Engineer: A phenylalanine sits on a helix of the target, close to a pair of acidic side chains, and our minibinder lies against its ring. The target is an IPExxxVDY family protein from Flavobacteriales.

Its sequence is: MPKHVLLSNELEDKGKIIAIHCALELFDLAYKINSSLNLRLYRCDLDISFKKNKEKYMVYKNSESEKGLSVWLYSNSFIDSNLNKTSQLLFSEEAVERSLMPEFPKVDYLLKLIGEEKFLKPFLKSISLINEVSSCYLVQENKIKSKNNLIFD

The 69-residue starting binder is: GLNQADVAKLDPETLYATRRTVARFDDPDEIQKRLVKFAMVRYPGKAWQYYLPIMSRVAAGLMEEKRNQ

Modelled complex:
């Protein structure tokens, strides 16, 4: 059995989660992160999806890096505007917002960083300097209840 | 107008992004800048150089339809 499957999948997924508040569309944020931090984030072919509500969340991931730094960028919000569920919804523009991490519903985007601890503070600083980012911060581990939602295979 | 051969070459996500960009912006230069950004993070390596001209032709057709409404 090759051990790389266990190491690459790590049952606990020990990455740090960064919350980003930013009004840019996700592709534009990914582009600015690439420019500012010299990364190569690209759109993953598959979304994180949940069948119950047909939720889908976009994912960007950096190209494989020899530095051992892995970066995942996610949309946190999904708008369910299914106006056909009841006849009363046909007379209003009502939408239901759902979140990839429901405990942080106001966060626009989430970033998972896996790598050496020494990279964390410079990484946060560099993202915070992007003009369109209003704030970004490390999410406290003890407040994360939905970390398994960010496991992407 | 729209060239259906070009439309058929774009994946649904890229086609949607192209339509959304034309719906939101009127300035051709701003539209093109946003298509470049989208293509460069959507497609790895140099593949975006193949898709970007196709996206631009689709956007031009959509802008023409928008002006004629």
């Amino acid at each position: 059995m090759p051990k790389h499957v266990l190491l690459s999948n790590e049952l606990e997924d020990k990455g740090k989660i960064i919350a980003i508040h930013c009004a840019l569309e996700l592709f534009d944020l990914a582009y600015k992160i690439n420019s500012s931090l010299n990364l190569r984030l690209y759109r993953c072919d598959l979304d994180i999806s949940f069948k119950k509500n047909k939720e889908k969340y976009m994912v960007y991931k950096n190209s494989e890096s020899e530095k051992g730094l892995s970066v995942w960028l996610y949309s946190n919000s999904f708008i369910d505007s299914n106006l056909n569920k009841t006849s009363q919804l046909l007379f209003s523009e009502e939408a239901v917002e759902r979140s990839l991490m429901p405990e942080f519903p106001k966060v626009d985007y989430l970033l998972k960083l896996i790598g050496e601890e020494k990279f964390l503070k410079p990484f946060l600083k560099s993202i915070s300097l992007i003009n369109e980012v209003s704030s970004c911060y490390l999410v406290q581990e003890n407040k994360i209840k939905s970390k398994n939602n960010l496991i992407f295979d | 107008g729209l060239n259906q051969a070009d439309v058929a070459k774009l994946d649904p996500e890229t086609l949607y992004a192209t339509r959304r960009t034309v719906a939101r912006f009127d300035d051709p230069d701003e539209i093109q800048k946003r298509l470049v950004k989208f293509a460069m993070v959507r497609y790895p390596g140099k593949a975006w150089q193949y898709y970007l001209p196709i996206m631009s032709r689709v956007a031009a057709g959509l802008m023409e339809e928008k002006r004629n409404q």

How do they meet?

Analyst: Every structure and binding effect here comes from computation, with nothing measured. That ring is the target's Phe27, and binder helix 3 rests against it and nearby Tyr31. Binder arginines pair with the target's Glu25 and Asp28, while a binder glutamate pairs with Arg43 on a target strand. Each trial is compared with the incumbent, the best design so far.

Engineer: The first trial is V41Q. Binder Val41, in helix 3, nestles among the target's Phe27, Ala30, Tyr31 and Tyr60, and its backbone hydrogen-bonds to that of Arg43. What does glutamine do?

Analyst: It ranks far worse, and the prediction offers no dependable placement for the binder. The pocket is largely nonpolar, so a longer side chain ending in an amide probably fits poorly and gives up water without finding good partners.

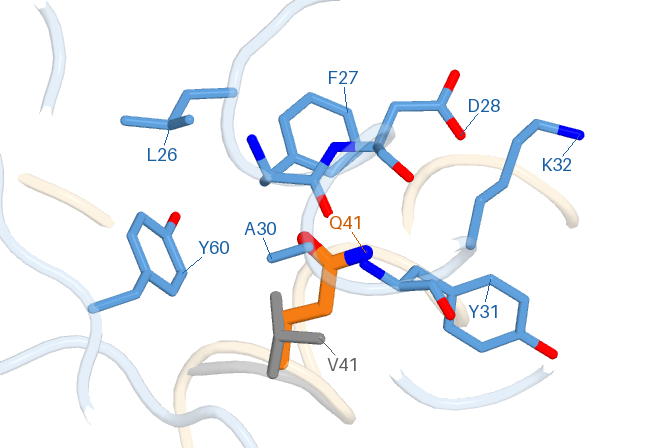
V41Q is laid onto the earlier pose near target Phe27, Ala30, Tyr31 and Tyr60, with the old side chain gray, the new one orange and target residues blue. Throughout, dashed lines are the polar contacts of just the one model drawn; only those that persist from model to model count as bonds in the text.

Engineer: What about E13W? Binder Glu13, in helix 2, lies against the target's Arg43 and forms a salt bridge with it.

Analyst: That is expected to reduce affinity sharply. No reliable complex emerges, so I cannot describe the tryptophan's contacts. An indole can stack on arginine, but it has no negative charge, and losing the ion pair is a likely cost.

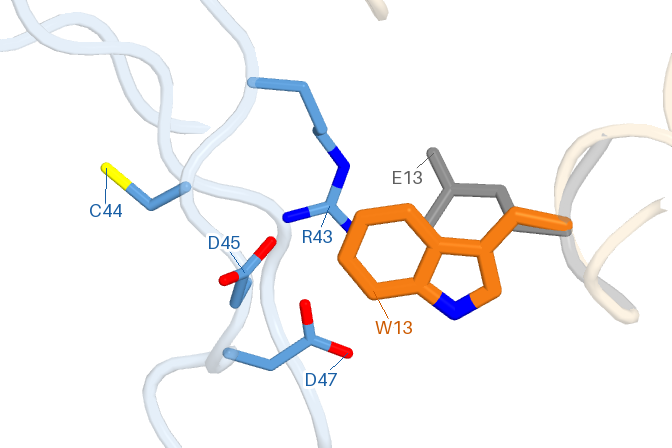
E13W is overlaid on the earlier pose beside target Arg43 and Asp45.

Engineer: Now R20T/R24S/F38L. Binder Arg20 and Arg24 in helix 2 both form salt bridges with the target's Glu25, with Arg20 also lying against it. Binder Phe38 in helix 3 touches target Phe27.

Analyst: The combination ranks much worse and leaves the binder's position uncertain. Threonine and serine are short and neutral, and leucine lacks an aromatic ring. Any of these losses could matter, and this trial cannot separate them.

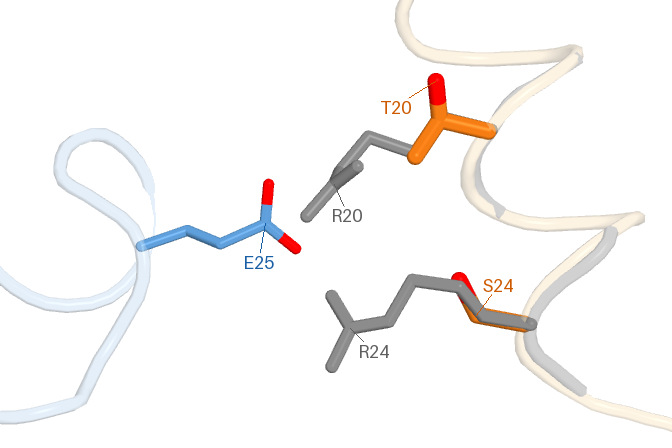
R20T and R24S are placed on the earlier pose near target Glu25.

Engineer: And E13Y, at the binder glutamate that pairs with target Arg43?

Analyst: Tyrosine also ranks far worse, again without a trustworthy binding arrangement. Its hydroxyl can hydrogen-bond, but the side chain is neutral and bulky. As with tryptophan, I infer that a ring is a poor replacement for the carboxylate.

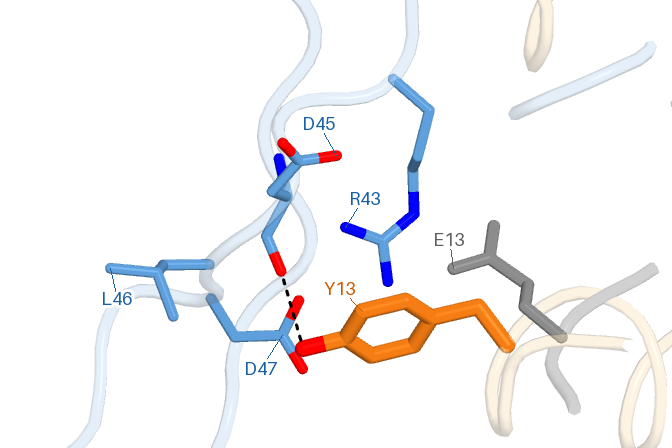
E13Y is shown with target Arg43, Asp45, Leu46 and Asp47.

Engineer: What does A5D do? Binder Ala5 is in helix 1 and has no consistent contact with the target.

Analyst: It ranks better, making this variant the incumbent. Asp5 makes no lasting contact either, so the interface doesn't explain the gain. An aspartate near the start of a helix can stabilize it, though that is only a possibility here.

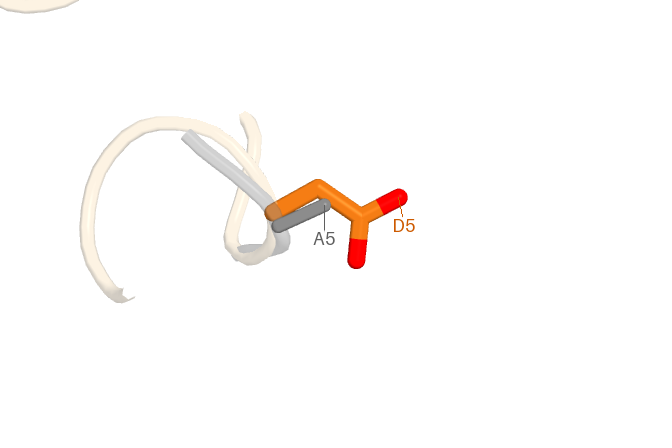
A5D is shown with no target residue near enough to draw.

Engineer: With Asp5 in place, consider A17F/T18V/E30I. Binder Ala17 and Thr18 are in helix 2, Glu30 is in helix 3, and none regularly touches the target.

Analyst: Together they are expected to enhance affinity, and all three carry forward. Binder Phe17 now reaches the target's Phe27, while Val18 and Ile30 stay out of contact. Binder Arg34 loses its salt bridge to target Asp28. Extra aromatic packing is a plausible source of the gain, but the substitutions arrive together, so none can take the credit alone.

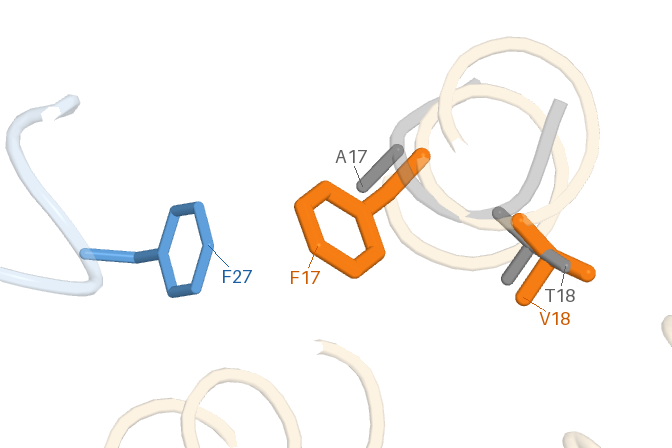
A17F and T18V are shown with target Phe27.

Engineer: K33D reverses a charge in binder helix 3, where Lys33 has no stable target partner. How does it fare?

Analyst: The variant ranks better and takes over as the incumbent, with Asp33 added to the earlier substitutions. The aspartate has no stable target partner either. It might ease repulsion among the basic residues of its own helix, but the contacts give no explanation.

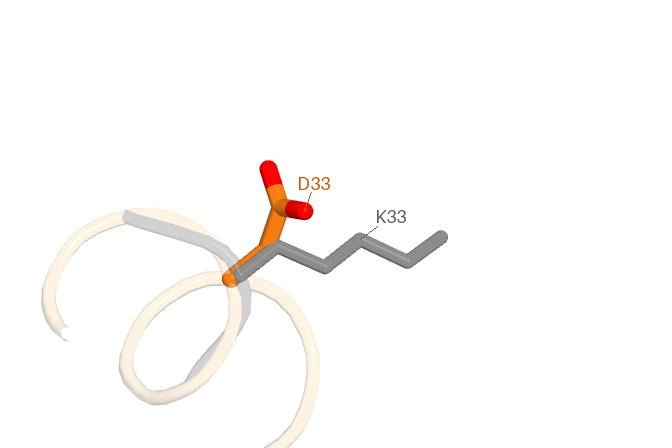
K33D appears without any target residue in drawing range.

Engineer: What about T14S/R19K/A59G? Binder Thr14 and Arg19 in helix 2 and Ala59 in helix 4 all lack persistent target contacts.

Analyst: The ranking is essentially unchanged, so the incumbent stays. The new residues also remain off the interface, although binder Glu13 lies against target Arg43 again, a contact the incumbent lacks despite keeping the salt bridge. These modest changes seem to be tolerated as a set.

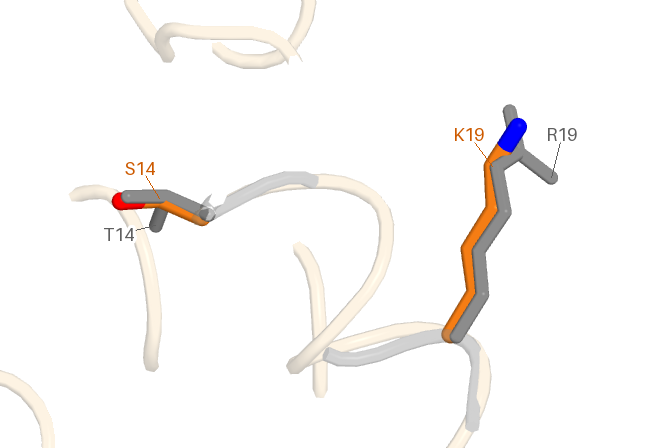
R19K and T14S are shown, with no target residue close enough to include.

Engineer: Take E13L. In the incumbent, binder Glu13 still forms its salt bridge with target Arg43.

Analyst: A large drop in affinity is predicted. Leucine rests against Arg43, and binder Arg42 picks up a salt bridge with the target's Asp45. Neither appears to make up for the original ion pair, which suggests that simply touching Arg43 is not enough.

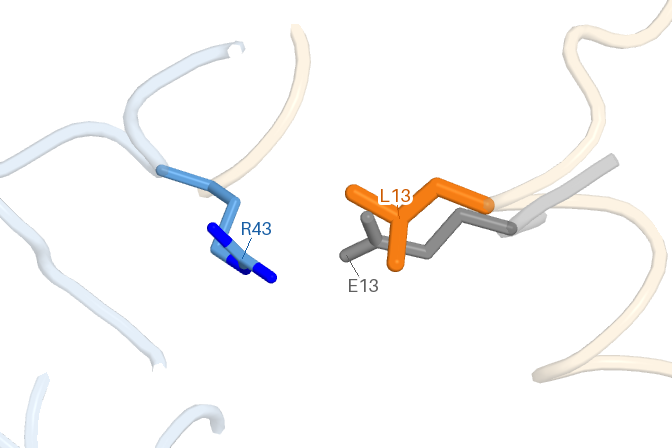
E13L is shown next to target Arg43.

Engineer: How does R20F compare? It replaces the binder's Arg20, a salt-bridge partner of target Glu25.

Analyst: It ranks far below the incumbent, and the model cannot settle how the chains meet. Phenylalanine offers a carboxylate neither positive charge nor conventional hydrogen bonds. Binder Arg24 is still present, so it apparently cannot stand in for Arg20.

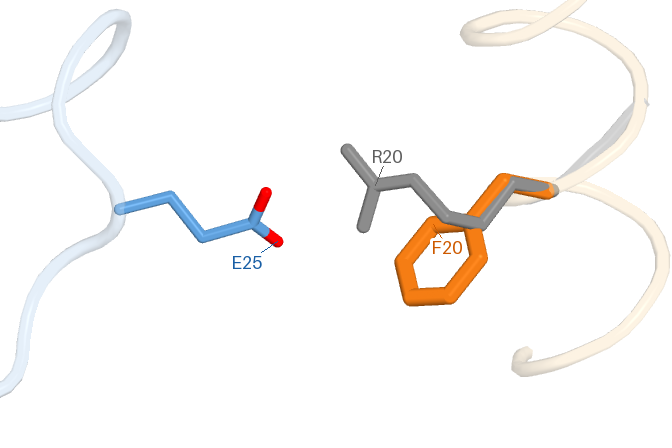
R20F is superimposed on the earlier pose beside target Glu25.

Engineer: Next is E13Y/F17S/R34Q. Binder Glu13 pairs with target Arg43, and binder Phe17 touches target Phe27. Binder Arg34, in helix 3, pairs with target Glu25 and by now also leans on Phe27.

Analyst: This set is expected to reduce affinity greatly. Tyr13 lies against Arg43 without a salt bridge, and Ser17 only grazes Phe27. Gln34 keeps the Phe27 contact and hydrogen-bonds to target Asp28, but loses the Glu25 pairing. E13Y was very damaging by itself in the starting design, so I cannot say how much the other substitutions contribute.

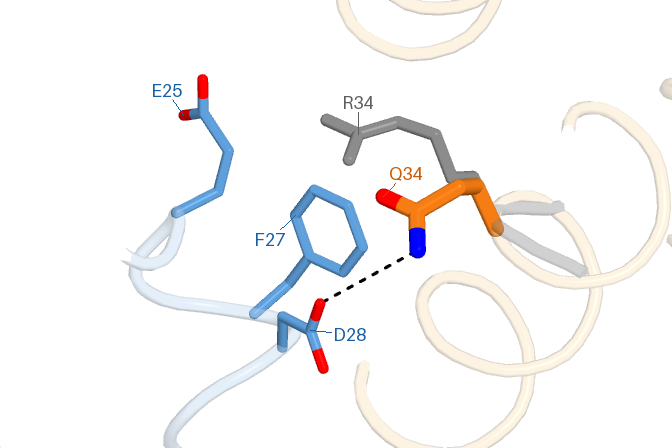
R34Q is shown among target Glu25, Phe27 and Asp28.

Engineer: And K37M? Binder Lys37, in helix 3, lies across the target's Phe27 and Tyr31 and forms a salt bridge with Asp28. It also sits near the like charge of target Lys32.

Analyst: Methionine ranks much worse. It preserves the contacts with both rings and touches Asp28, but the salt bridge disappears along with the like-charge pairing. The attraction to Asp28 probably outweighs any repulsion from Lys32. Lysine suits this spot because its hydrocarbon stem can cover the rings while its charged tip meets the acid.

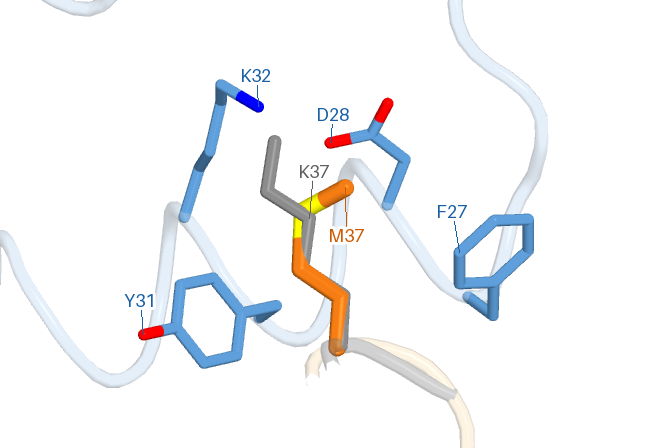
K37M is shown with target Phe27, Asp28, Tyr31 and Lys32.

Engineer: What happens with F38L alone, where the binder's phenylalanine meets target Phe27?

Analyst: Predicted affinity falls steeply. Leu38 still touches Phe27, but the surrounding contacts shift. Binder Arg34 leaves target Glu25 and Phe27 to pair with Asp28, binder Phe17 reaches target Met58, and binder Arg20 lies against Glu25. The ring at position 38 may provide a fit that holds its neighbors in place, which leucine's branched shape does not reproduce.

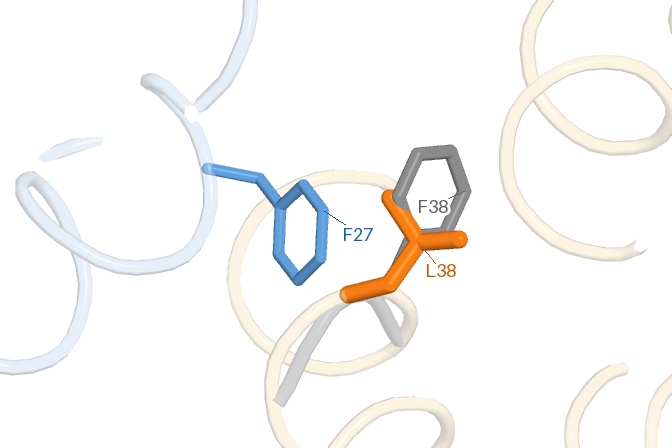
F38L is shown against target Phe27.

Engineer: Consider F38Y/V41I/R42Y, all in binder helix 3. Phe38 touches target Phe27, Val41 occupies the pocket formed by Phe27, Ala30, Tyr31 and Tyr60, and Arg42 lies alongside target Arg43.

Analyst: The trio ranks far worse, with no credible docked arrangement to inspect. An added hydroxyl, a larger pocket residue and a new ring could crowd this stretch of the interface, but the blame cannot be divided from this trial.

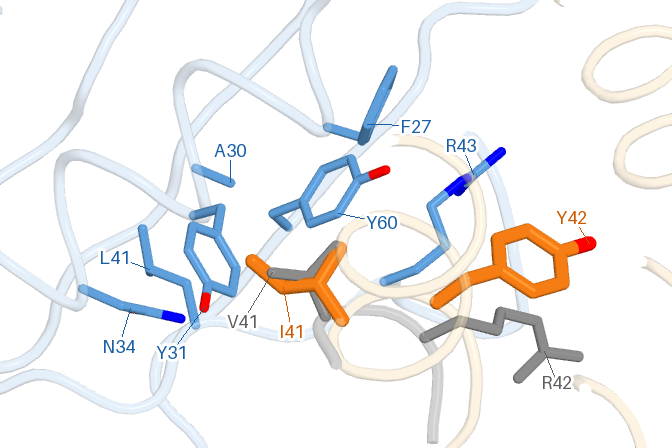
V41I and R42Y are shown with target residues including Phe27, Ala30, Tyr31, Arg43 and Tyr60.

Engineer: E13Q exchanges the binder carboxylate that pairs with target Arg43 for an amide. What is the result?

Analyst: It is expected to reduce affinity by a wide margin. Gln13 hydrogen-bonds to the backbone of target Asp45, and the Arg43 pairing is gone. Glutamine is nearly the same size as glutamate, making this the clearest sign that charge matters here. That reading also fits tryptophan, tyrosine and leucine.

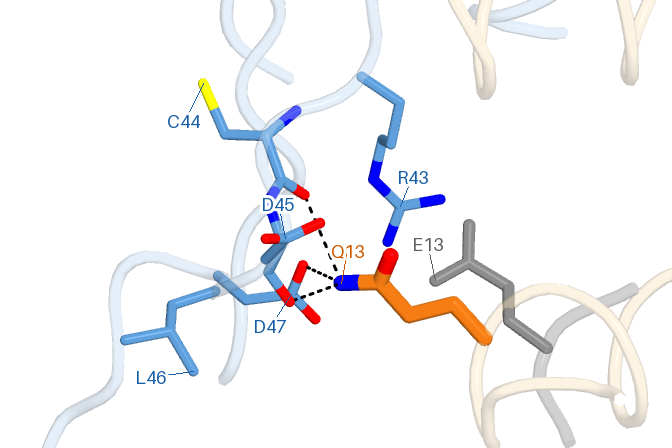
E13Q is shown near target Arg43, Cys44 and Asp45.

Engineer: And R20D, at the binder arginine that pairs with target Glu25?

Analyst: Aspartate ranks far worse, and the binding geometry becomes uncertain. It would put a negative charge near Glu25, but neutral phenylalanine also fared badly, so repulsion need not be the whole explanation. The shared loss is a long, positively charged side chain.

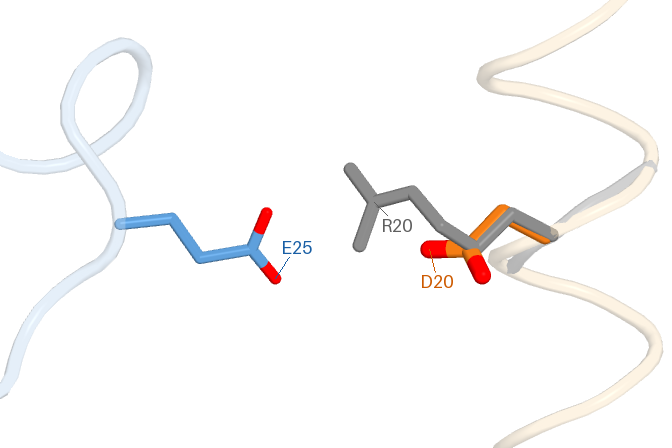
R20D is set onto the earlier pose near target Glu25.

Engineer: What about V41I by itself? Binder Val41 sits among target Phe27, Ala30, Tyr31 and Tyr60, with its backbone bonded to that of Arg43.

Analyst: The variant ranks far behind the incumbent, with no well-defined complex. Isoleucine is nonpolar and branched like valine, with just one more carbon. Taken with glutamine, this suggests a pocket with little spare room, where added bulk might also pull the backbone hydrogen bond apart. This substitution could by itself account for the poor showing of F38Y/V41I/R42Y.

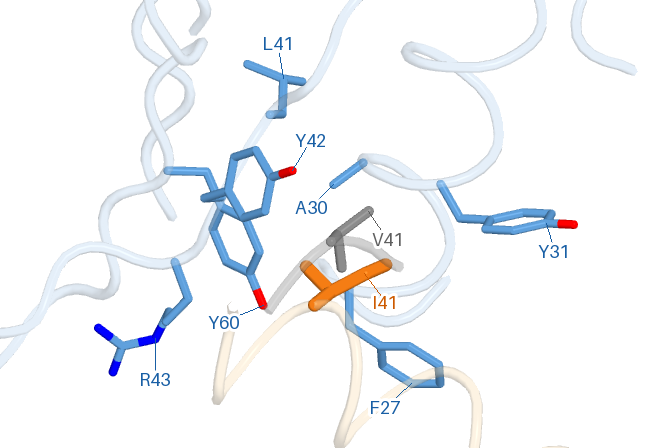
V41I is shown among target Phe27, Ala30, Tyr31, Arg43 and Tyr60.

Engineer: Then there is E13L/F38Q/R42V. Binder Glu13 pairs with target Arg43, binder Arg42 lies against that same arginine, and binder Phe38 touches target Phe27.

Analyst: A major loss of affinity is expected, and the binder cannot be placed with confidence. E13L alone already ranked far worse, and position 38 again loses its ring. The separate effects of F38Q and R42V remain unknown.

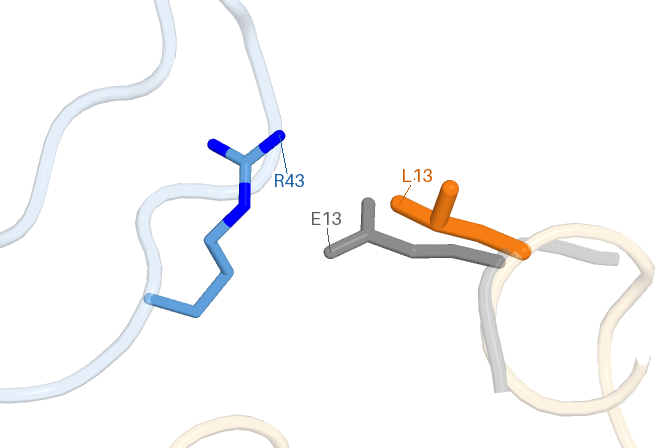
E13L is mapped onto the earlier pose beside target Arg43.

Engineer: Which design comes out best overall?

Analyst: The incumbent carrying A5D/A17F/T18V/E30I/K33D ranks far better than the start and has a confidently predicted interface. Of its new residues, only Phe17 consistently touches the target.

Its sequence is: GLNQDDVAKLDPETLYFVRRTVARFDDPDIIQDRLVKFAMVRYPGKAWQYYLPIMSRVAAGLMEEKRNQ

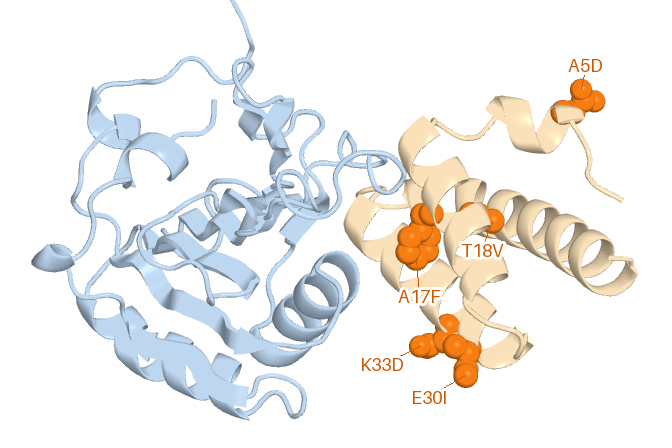
The final complex has the target in pale blue, the binder in pale orange and the side chains that differ from the start as orange spheres.

Engineer: So what does this target want from a binder?

Analyst: The predictions favor close nonpolar packing around the target's Phe27, bordered by matched charges. On the binder, that means a compact valine at 41, with its backbone bonded to target Arg43, and phenylalanine at 38. They also favor glutamate at 13 for target Arg43, arginine at 20 for Glu25, and lysine at 37 for Asp28 and the adjacent rings.

Binder Phe17 adds contact with target Phe27, and Arg24 and Arg34 pair with target Glu25. Binder Met40, Arg42 and Pro44 touch the target's Tyr31, Arg43 and Tyr42, respectively. No trial isolates these residues, so their individual importance is less certain.

The predictions argue against enlarging Val41, exchanging Phe38 for leucine, or removing the charges at 13, 20 and 37, even when the replacement still touches the target. They favor keeping that core intact and leave room for gains outside it, as with the binder's Asp5 and Asp33.